Scientist: The target is a sulfotransferase domain-containing protein from an unclassified Synechococcus: MMQKTTLPKVFVIGHHKIATRSIHQLFKVDGYKSIHWKGGRIAETMLKNMRMSQPLLKGIESACVYSDMEYLHDDGEFFYGHRLFPILDLQYPGSIFIFNTRNLDSWIKSQLAHKSKKSGLYVRRIRKGLKTIYPGRKIKNRDVIKMWRRTWQQHEDEVNRYFSGKSNLLRVNIESVESKKQLISSLRTFGYELTSDDLPYVGATPKKRKISSRHGKSAD

The starting binder is a nanobody: QVQLQESGGGLVQAGGSLRLSCAASGFTFSSYIMGWYRQAPGKEREFVAWILNPQYIYYADSVKGRFTISRDNAKNTVYLQMNSLKPEDTAVYYCARENILNIFDPTYWGQGTQVTVSS

Backbone model:
Amino acid sequence: MMQKTTLPKVFVIGHHKIATRSIHQLFKVDGYKSIHWKGGRIAETMLKNMRMSQPLLKGIESACVYSDMEYLHDDGEFFYGHRLFPILDLQYPGSIFIFNTRNLDSWIKSQLAHKSKKSGLYVRRIRKGLKTIYPGRKIKNRDVIKMWRRTWQQHEDEVNRYFSGKSNLLRVNIESVESKKQLISSLRTFGYELTSDDLPYVGATPKKRKISSRHGKSAD
Amino acid sequence: QVQLQESGGGLVQAGGSLRLSCAASGFTFSSYIMGWYRQAPGKEREFVAWILNPQYIYYADSVKGRFTISRDNAKNTVYLQMNSLKPEDTAVYYCARENILNIFDPTYWGQGTQVTVSS
């Protein structure tokens, strides 16, 4: 019989802009300690810990659920912490992984449109980061799109290969009502007492925007 | 400028061993994940192993238990000890500097060294 304090950690390992905030809220509304993005601090902590030869989650291990483990700094440094899912599985045995997906072309459009008032277009900052990786090369939006498509396919292939024959991966297509219901049902079998029957609706309900921009922050 | 130079390839019988080395220069070696990839004729280049430090090592399932990646930061060198070699291990082996920010997508590669495993 599993005790309350032995609930498995949950890692959301799909890319940002794939309902990571809704998945976070699913747990949070039932009182589970879930952390989501934290302005990139989850990802920054993972990268710092890795560089210092510490467990990835040192200093934040008290949470049950982790989502949106990415960041992009203004200087163009970016980090895809969810790509380290094999290390998370090794370091936190018994963990459950949620692989959240959506239509790739729609996701690319969402990425290209993504912006904040303070930092501008997300894709522009990614180009800046890519220039440091590929010095002497002119980086255009098409190069970022090519990288996003390659990373998307590589990540899916690696998830499929790694979890083949394992029982701790849960898949969800966030565009499918049935897939979302199946995710919740599966999470209950691991001992999470979730009261919702669907992913909570978040992030897509805008506050009425005036013509002048407000302090914009993407928390997806 | 980043330079990676592999050595240690050759012809070996099945069941045998080889040790590959990759000498690195032009960057702060100890700060980067170093990796090995391989490409068999007619196939896509595939991941073999990467290492940042002894607590952060990862192997492809096909080589786990037979290959050991290691590094010597004083010599700016990464190694791949390959034991119990099989004919399907025949490939050009490439040293790579991984992109810690987007792992499994290296940006710098060596020229490669041929490993041929005869049956």

Both are numbered sequentially, without an antibody scheme. Where do they meet?

Colleague: All structures and binding effects here are computed estimates, with no experiment to confirm them. The binder's CDR2 loop sets W50 and Y56 against target M50 and I87, on two helices. In CDR3, binder L101 pairs its backbone with a target strand at Y80, N102 hydrogen-bonds to target R83 and T151, and D105 forms a salt bridge with target R150.

Scientist: What does F104E do in CDR3?

Colleague: It ranks worse than the start. The ring lay against target E158, whereas the glutamate sits by target I133 and M147, hydrophobic neighbors that probably suit a charge poorly. The binder shifts, and its W50 loses target M50.

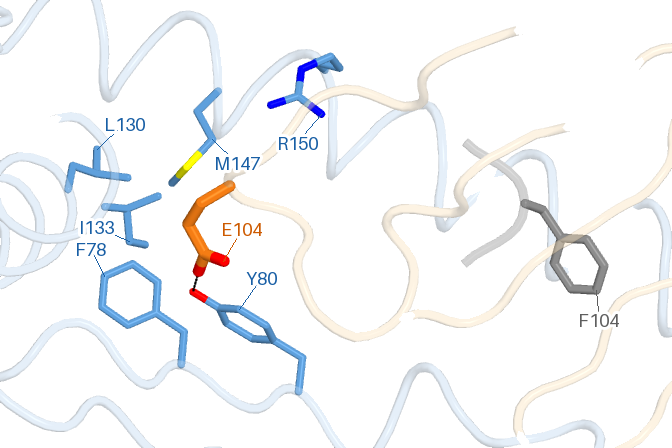
F104E near target I133 and M147, with the old binder overlaid on the new pose (old side chain gray, new orange, target residues blue). Only one of the repeated predictions is pictured each time, with dashes for its possible hydrogen bonds; the text counts only contacts that most of the models share.

Scientist: How about Q55R with L101M?

Colleague: That mutant ranks better and becomes the incumbent, the design that further changes build on. In CDR2, Q55 only grazed target S53, while arginine hydrogen-bonds to that residue's backbone and lies along target Q54 and P55. In CDR3, methionine keeps the backbone bond to target Y80 and trades target F79 for I133. Either change could be responsible.

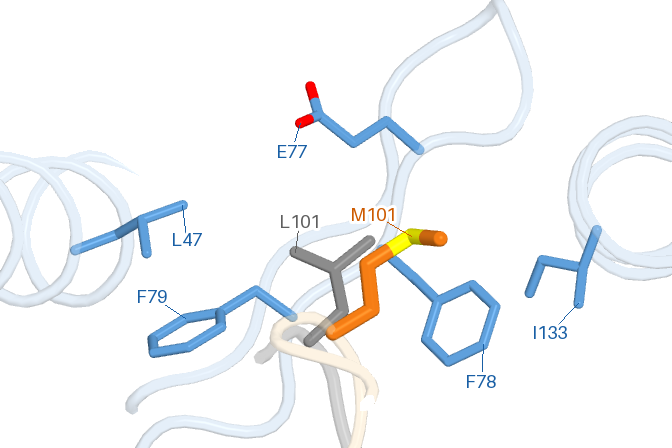
L101M among target E77, F78, F79 and I133.

Scientist: And R55T?

Colleague: It ranks about level, so R55 stays. Threonine touches target S53 but gives up the backbone bond and the reach to Q54 and P55, suggesting that those contacts add little.

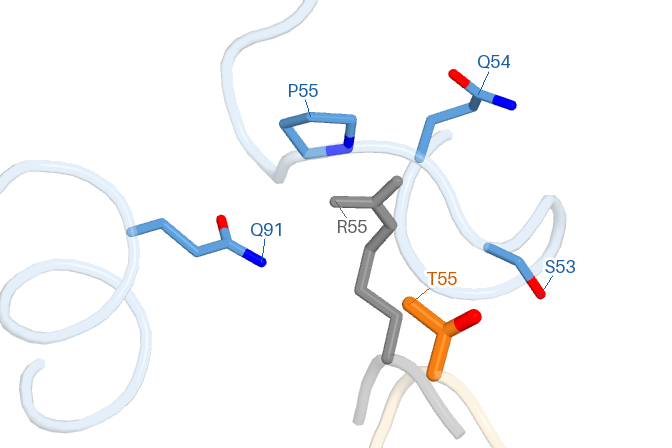
R55T beside target S53, Q54 and P55.

Scientist: What about Y56N with M101I?

Colleague: The pair comes out far behind in the prediction. Y56 lay against target M50 and I87 and hydrogen-bonded to Q91 and the backbone of Q54 and L56, while binder M101 followed the target strand. The mutant cannot be placed reliably, so its contacts offer no explanation.

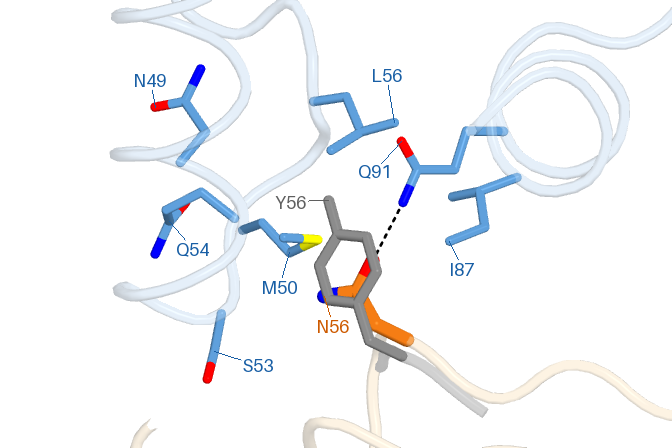
Y56N with target M50, Q54, L56, I87 and Q91.

Scientist: What happens with N102D?

Colleague: Predicted affinity falls sharply. Asparagine touched target Y80 and hydrogen-bonded to R83 and T151, but aspartate finds no lasting partner. The binder moves, and neighboring backbone bonds to target Y80 and R83 go too. This spot may need a neutral amide, which can donate hydrogen bonds as well as accept them.

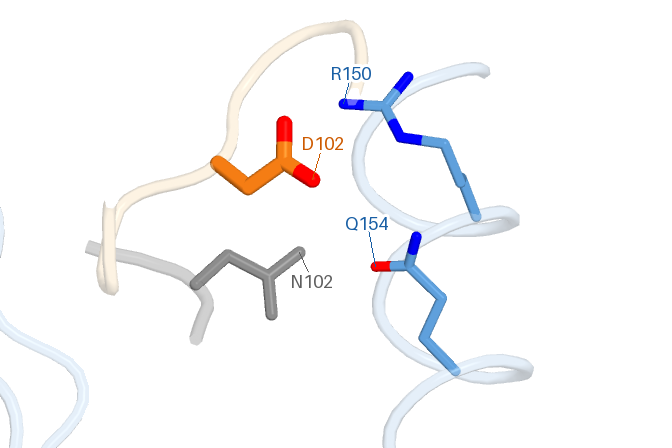
N102D near target R150 and Q154, with the old binder overlaid on the new pose.

Scientist: And M101G together with D105E?

Colleague: That ranks lower than the incumbent. Glycine keeps the backbone bond to target Y80 but has no side chain to offer E77, F78 or I133. In the shifted pose, binder E105 touches target I133, and the salt bridge to R150 is gone. Both losses are plausible costs.

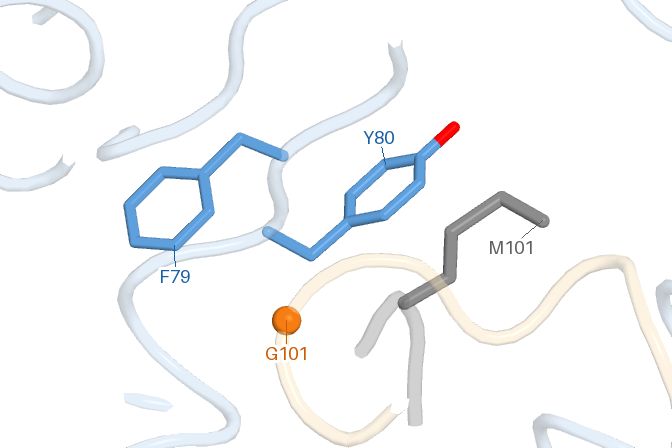
M101G beside target F79 and Y80, with the old binder overlaid on the new pose.

Scientist: How does N102E with F104K fare?

Colleague: It is predicted to destabilize the complex greatly. Glutamate loses the asparagine's bonds to target R83 and T151 and only brushes F78. Lysine loses the ring's contact with target E158 and skims I133, Y134 and R150. The binder shifts, and neither new charge appears to find a good partner.

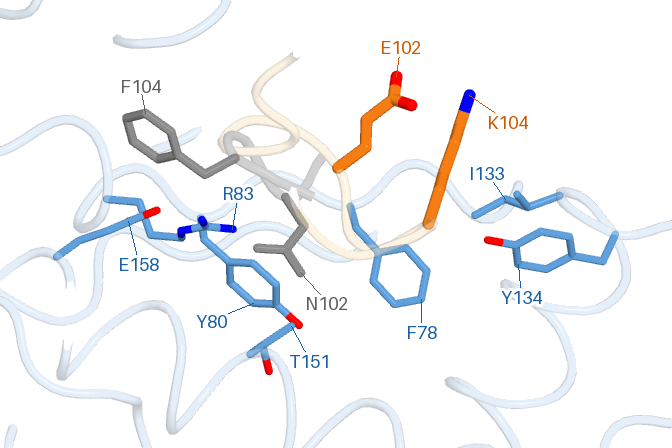
N102E and F104K amid target F78, R83, I133, T151 and E158.

Scientist: What about L52Y with N99P?

Colleague: This mutant comes out ahead in the prediction and is the new incumbent. In CDR2, tyrosine keeps leucine's contact with target M50 and extends to R51. In CDR3, N99 hardly met target I133, and proline has no stable contact, though it may restrict the loop's shape. The pose changes, bringing binder I103 onto target Y80 and T151, and binder F104 onto target F78, while binder Y56 loses its bond to target Q91. The two changes cannot be judged separately.

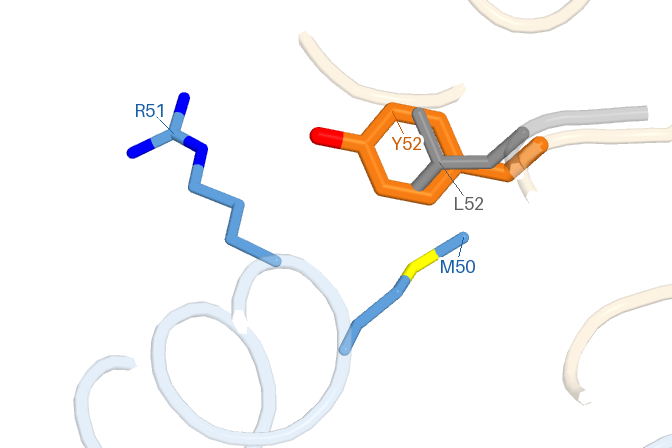
L52Y beside target M50 and R51.

Scientist: What does R55T do in this background?

Colleague: The ranking again hardly moves, and R55 is kept. Threonine retains only a contact with target S53, while binder Y56 regains its bond to target Q91, which may offset what arginine supplied.

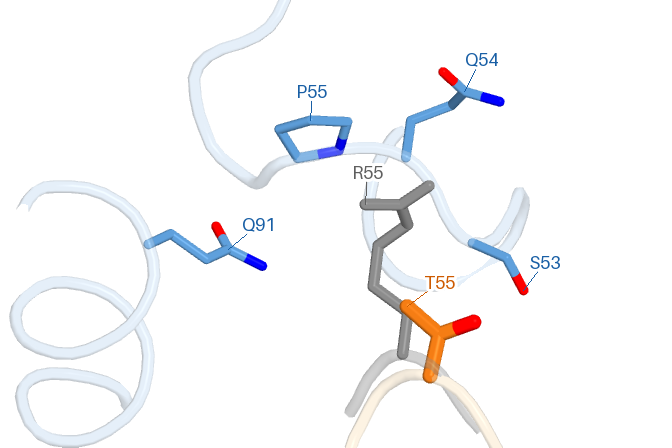
R55T with target S53, Q54, P55 and Q91.

Scientist: And N53M, also in CDR2?

Colleague: It ranks far worse. Asparagine hydrogen-bonded to the backbone of target M50 and rested against S53. No trustworthy pose emerges for the mutant, but methionine's side chain cannot donate that bond, so a small polar residue probably fits better.

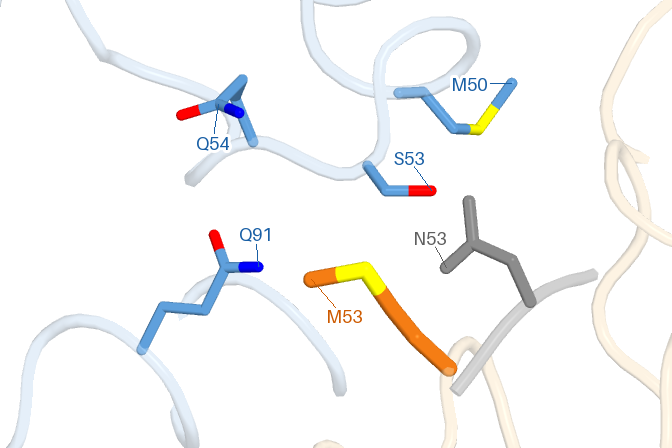
N53M near target M50, S53 and Q54.

Scientist: What about P106L in CDR3?

Colleague: Predicted affinity is essentially unchanged, and the incumbent stands. Proline just brushes target Y134, and leucine only skims Y134 and R150, as one might expect at the rim of an interface.

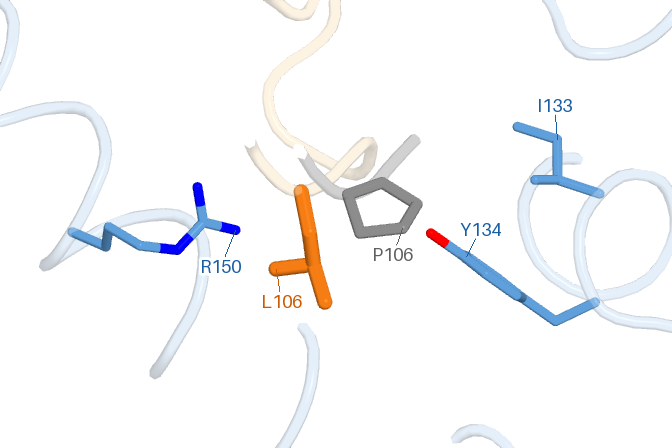
P106L near target I133, Y134 and R150.

Scientist: And M101L, restoring the starting residue?

Colleague: It is predicted to stabilize the complex and is carried forward. Methionine touched target L47 and F79, while leucine sits against target M50 and F79. Binder I100 also gains target R83, and framework F47 gains target R161. Branched leucine may fit this hydrophobic patch better in the present pose; methionine arrived in a different background, paired with another change.

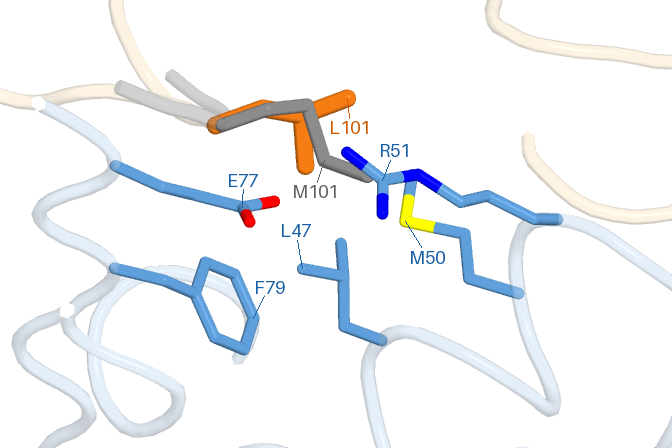
M101L among target L47, M50 and F79.

Scientist: How does Y56N with I103G do?

Colleague: It ranks far lower. The changes remove the ring against target M50, L56 and I87, and the CDR3 side chain against target F78, Y80 and T151. Lost nonpolar surface may be the cause, but the mutant has no dependable pose to show it.

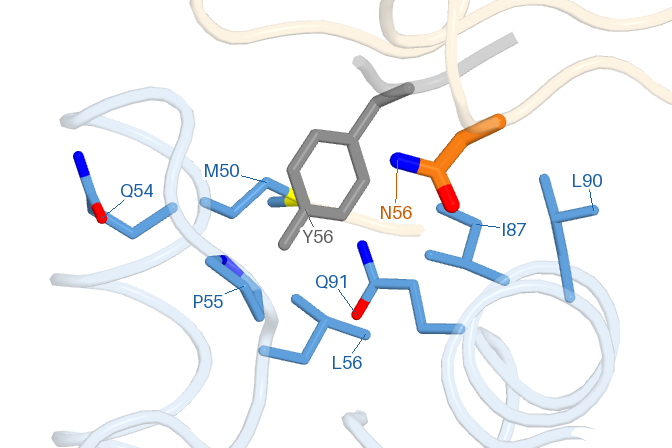
Y56N with target M50, Q54, L56 and I87.

Scientist: What about Y56L with P106Y?

Colleague: Predicted affinity falls steeply. Leucine still meets target M50, L56 and I87 but loses tyrosine's bonds to the backbone of target Q54 and L56. Binder Y106 leans on target R150, where proline only grazed Y134, and binder W50 loses target L84 and I87. Hydrophobic contact alone may not suffice at binder position 56, although P106Y could share the blame.

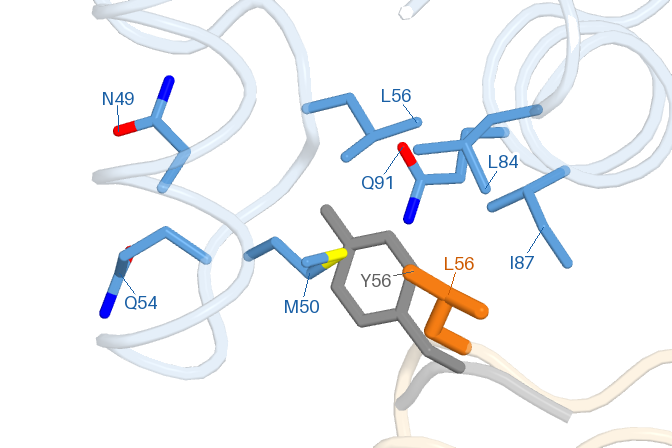
Y56L among target M50, Q54, L56 and I87.

Scientist: And R55A with L101I?

Colleague: It comes out about even, so neither change is kept. Alanine touches only target S53, without arginine's hydrogen bond, and isoleucine keeps target M50 but loses F79. New bonds from binder N53 to target S53 and from binder Y56 to target Q91 may compensate.

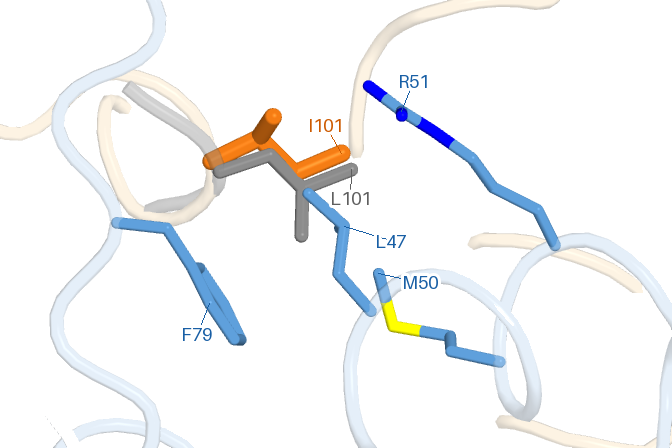
L101I near target L47, M50 and F79.

Scientist: What happens with W50I and I103Y?

Colleague: The mutant lands far behind in the prediction. Binder I50 keeps tryptophan's contact with target I87 but loses L84. Binder Y103 reaches target R83 and hydrogen-bonds to H15, yet loses isoleucine's backbone pairing with target F78. The new bond apparently cannot repay the combined losses.

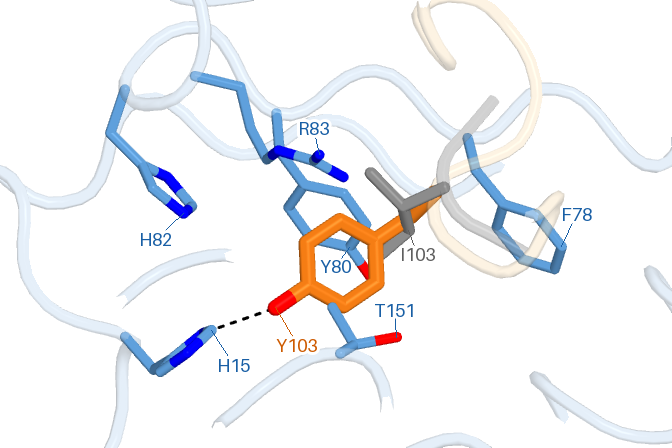
I103Y among target H15, F78, Y80, R83 and T151.

Scientist: What about I33Q in CDR1?

Colleague: It is predicted to destabilize the complex severely. Isoleucine rested on target M50, which glutamine scarcely reaches, and the salt bridge from framework D61 to target K166 disappears. The nonpolar methionine probably favors a nonpolar partner here.

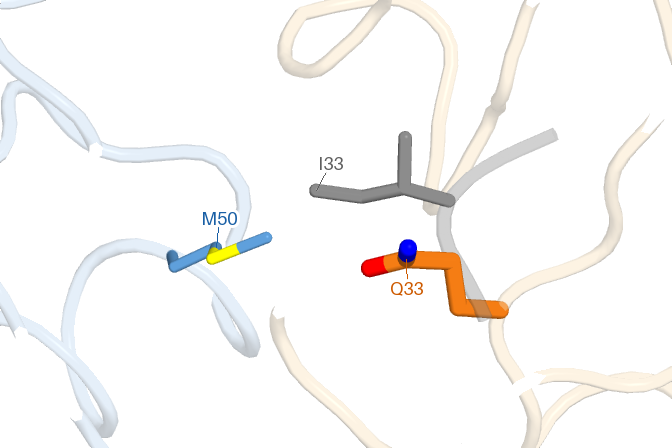
I33Q beside target M50.

Scientist: And Y56N with L101I?

Colleague: That ranks far worse. Asparagine keeps only target M50, losing L56, I87 and the bonds to the target backbone. Isoleucine trades target F79 for L47, and binder I103 loses its backbone pairing with target F78. Since L101I is tolerated alongside R55A, Y56N is the likelier cause, though it never appears alone.

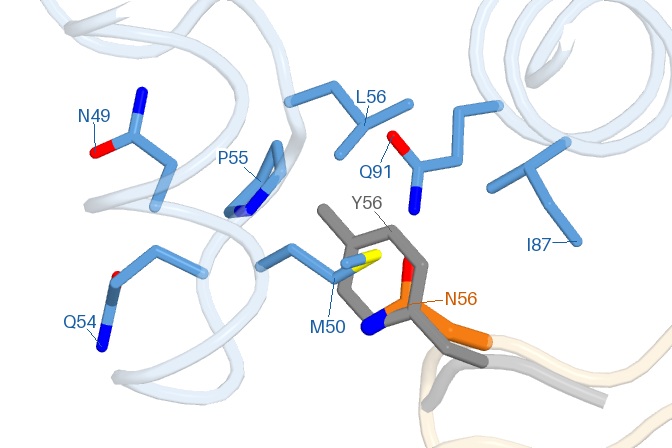
Y56N near target M50, Q54, L56 and I87.

Scientist: Which design ranks best overall?

Colleague: The one carrying L52Y, Q55R and N99P, with leucine back at 101. It ranks far better than the start, and its interface is predicted with confidence: QVQLQESGGGLVQAGGSLRLSCAASGFTFSSYIMGWYRQAPGKEREFVAWIYNPRYIYYADSVKGRFTISRDNAKNTVYLQMNSLKPEDTAVYYCAREPILNIFDPTYWGQGTQVTVSS

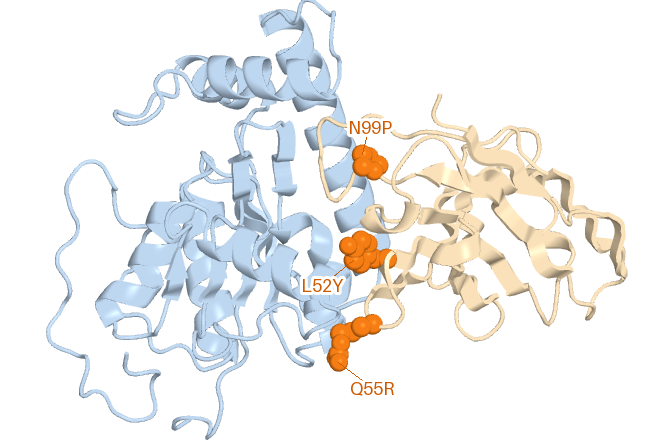
The whole final complex, with the target pale blue, the binder pale orange and side chains that differ from the start as orange spheres.

Scientist: So what does this target want from a binder?

Colleague: The predictions favor nonpolar and aromatic side chains around target M50, supplied by binder I33, Y52, Y56 and L101, with W50 covering target L84 and I87. They also favor side chains that hydrogen-bond to the nearby target backbone: asparagine at binder position 53 and, judging from paired changes, tyrosine at 56. In CDR3, the favored arrangement has a neutral N102, I103 paired with the target strand at F78, and F104 among target I126, L130, M147 and W148.

Binder position 55 accepts smaller residues, and 106 accepts leucine. The predictions argue against charges at binder positions 102 and 104, a polar residue at 33 and a long nonpolar one at 53. Less certainly, they discourage shrinking W50 or Y56, putting glycine at 101, and replacing I103 with glycine or tyrosine.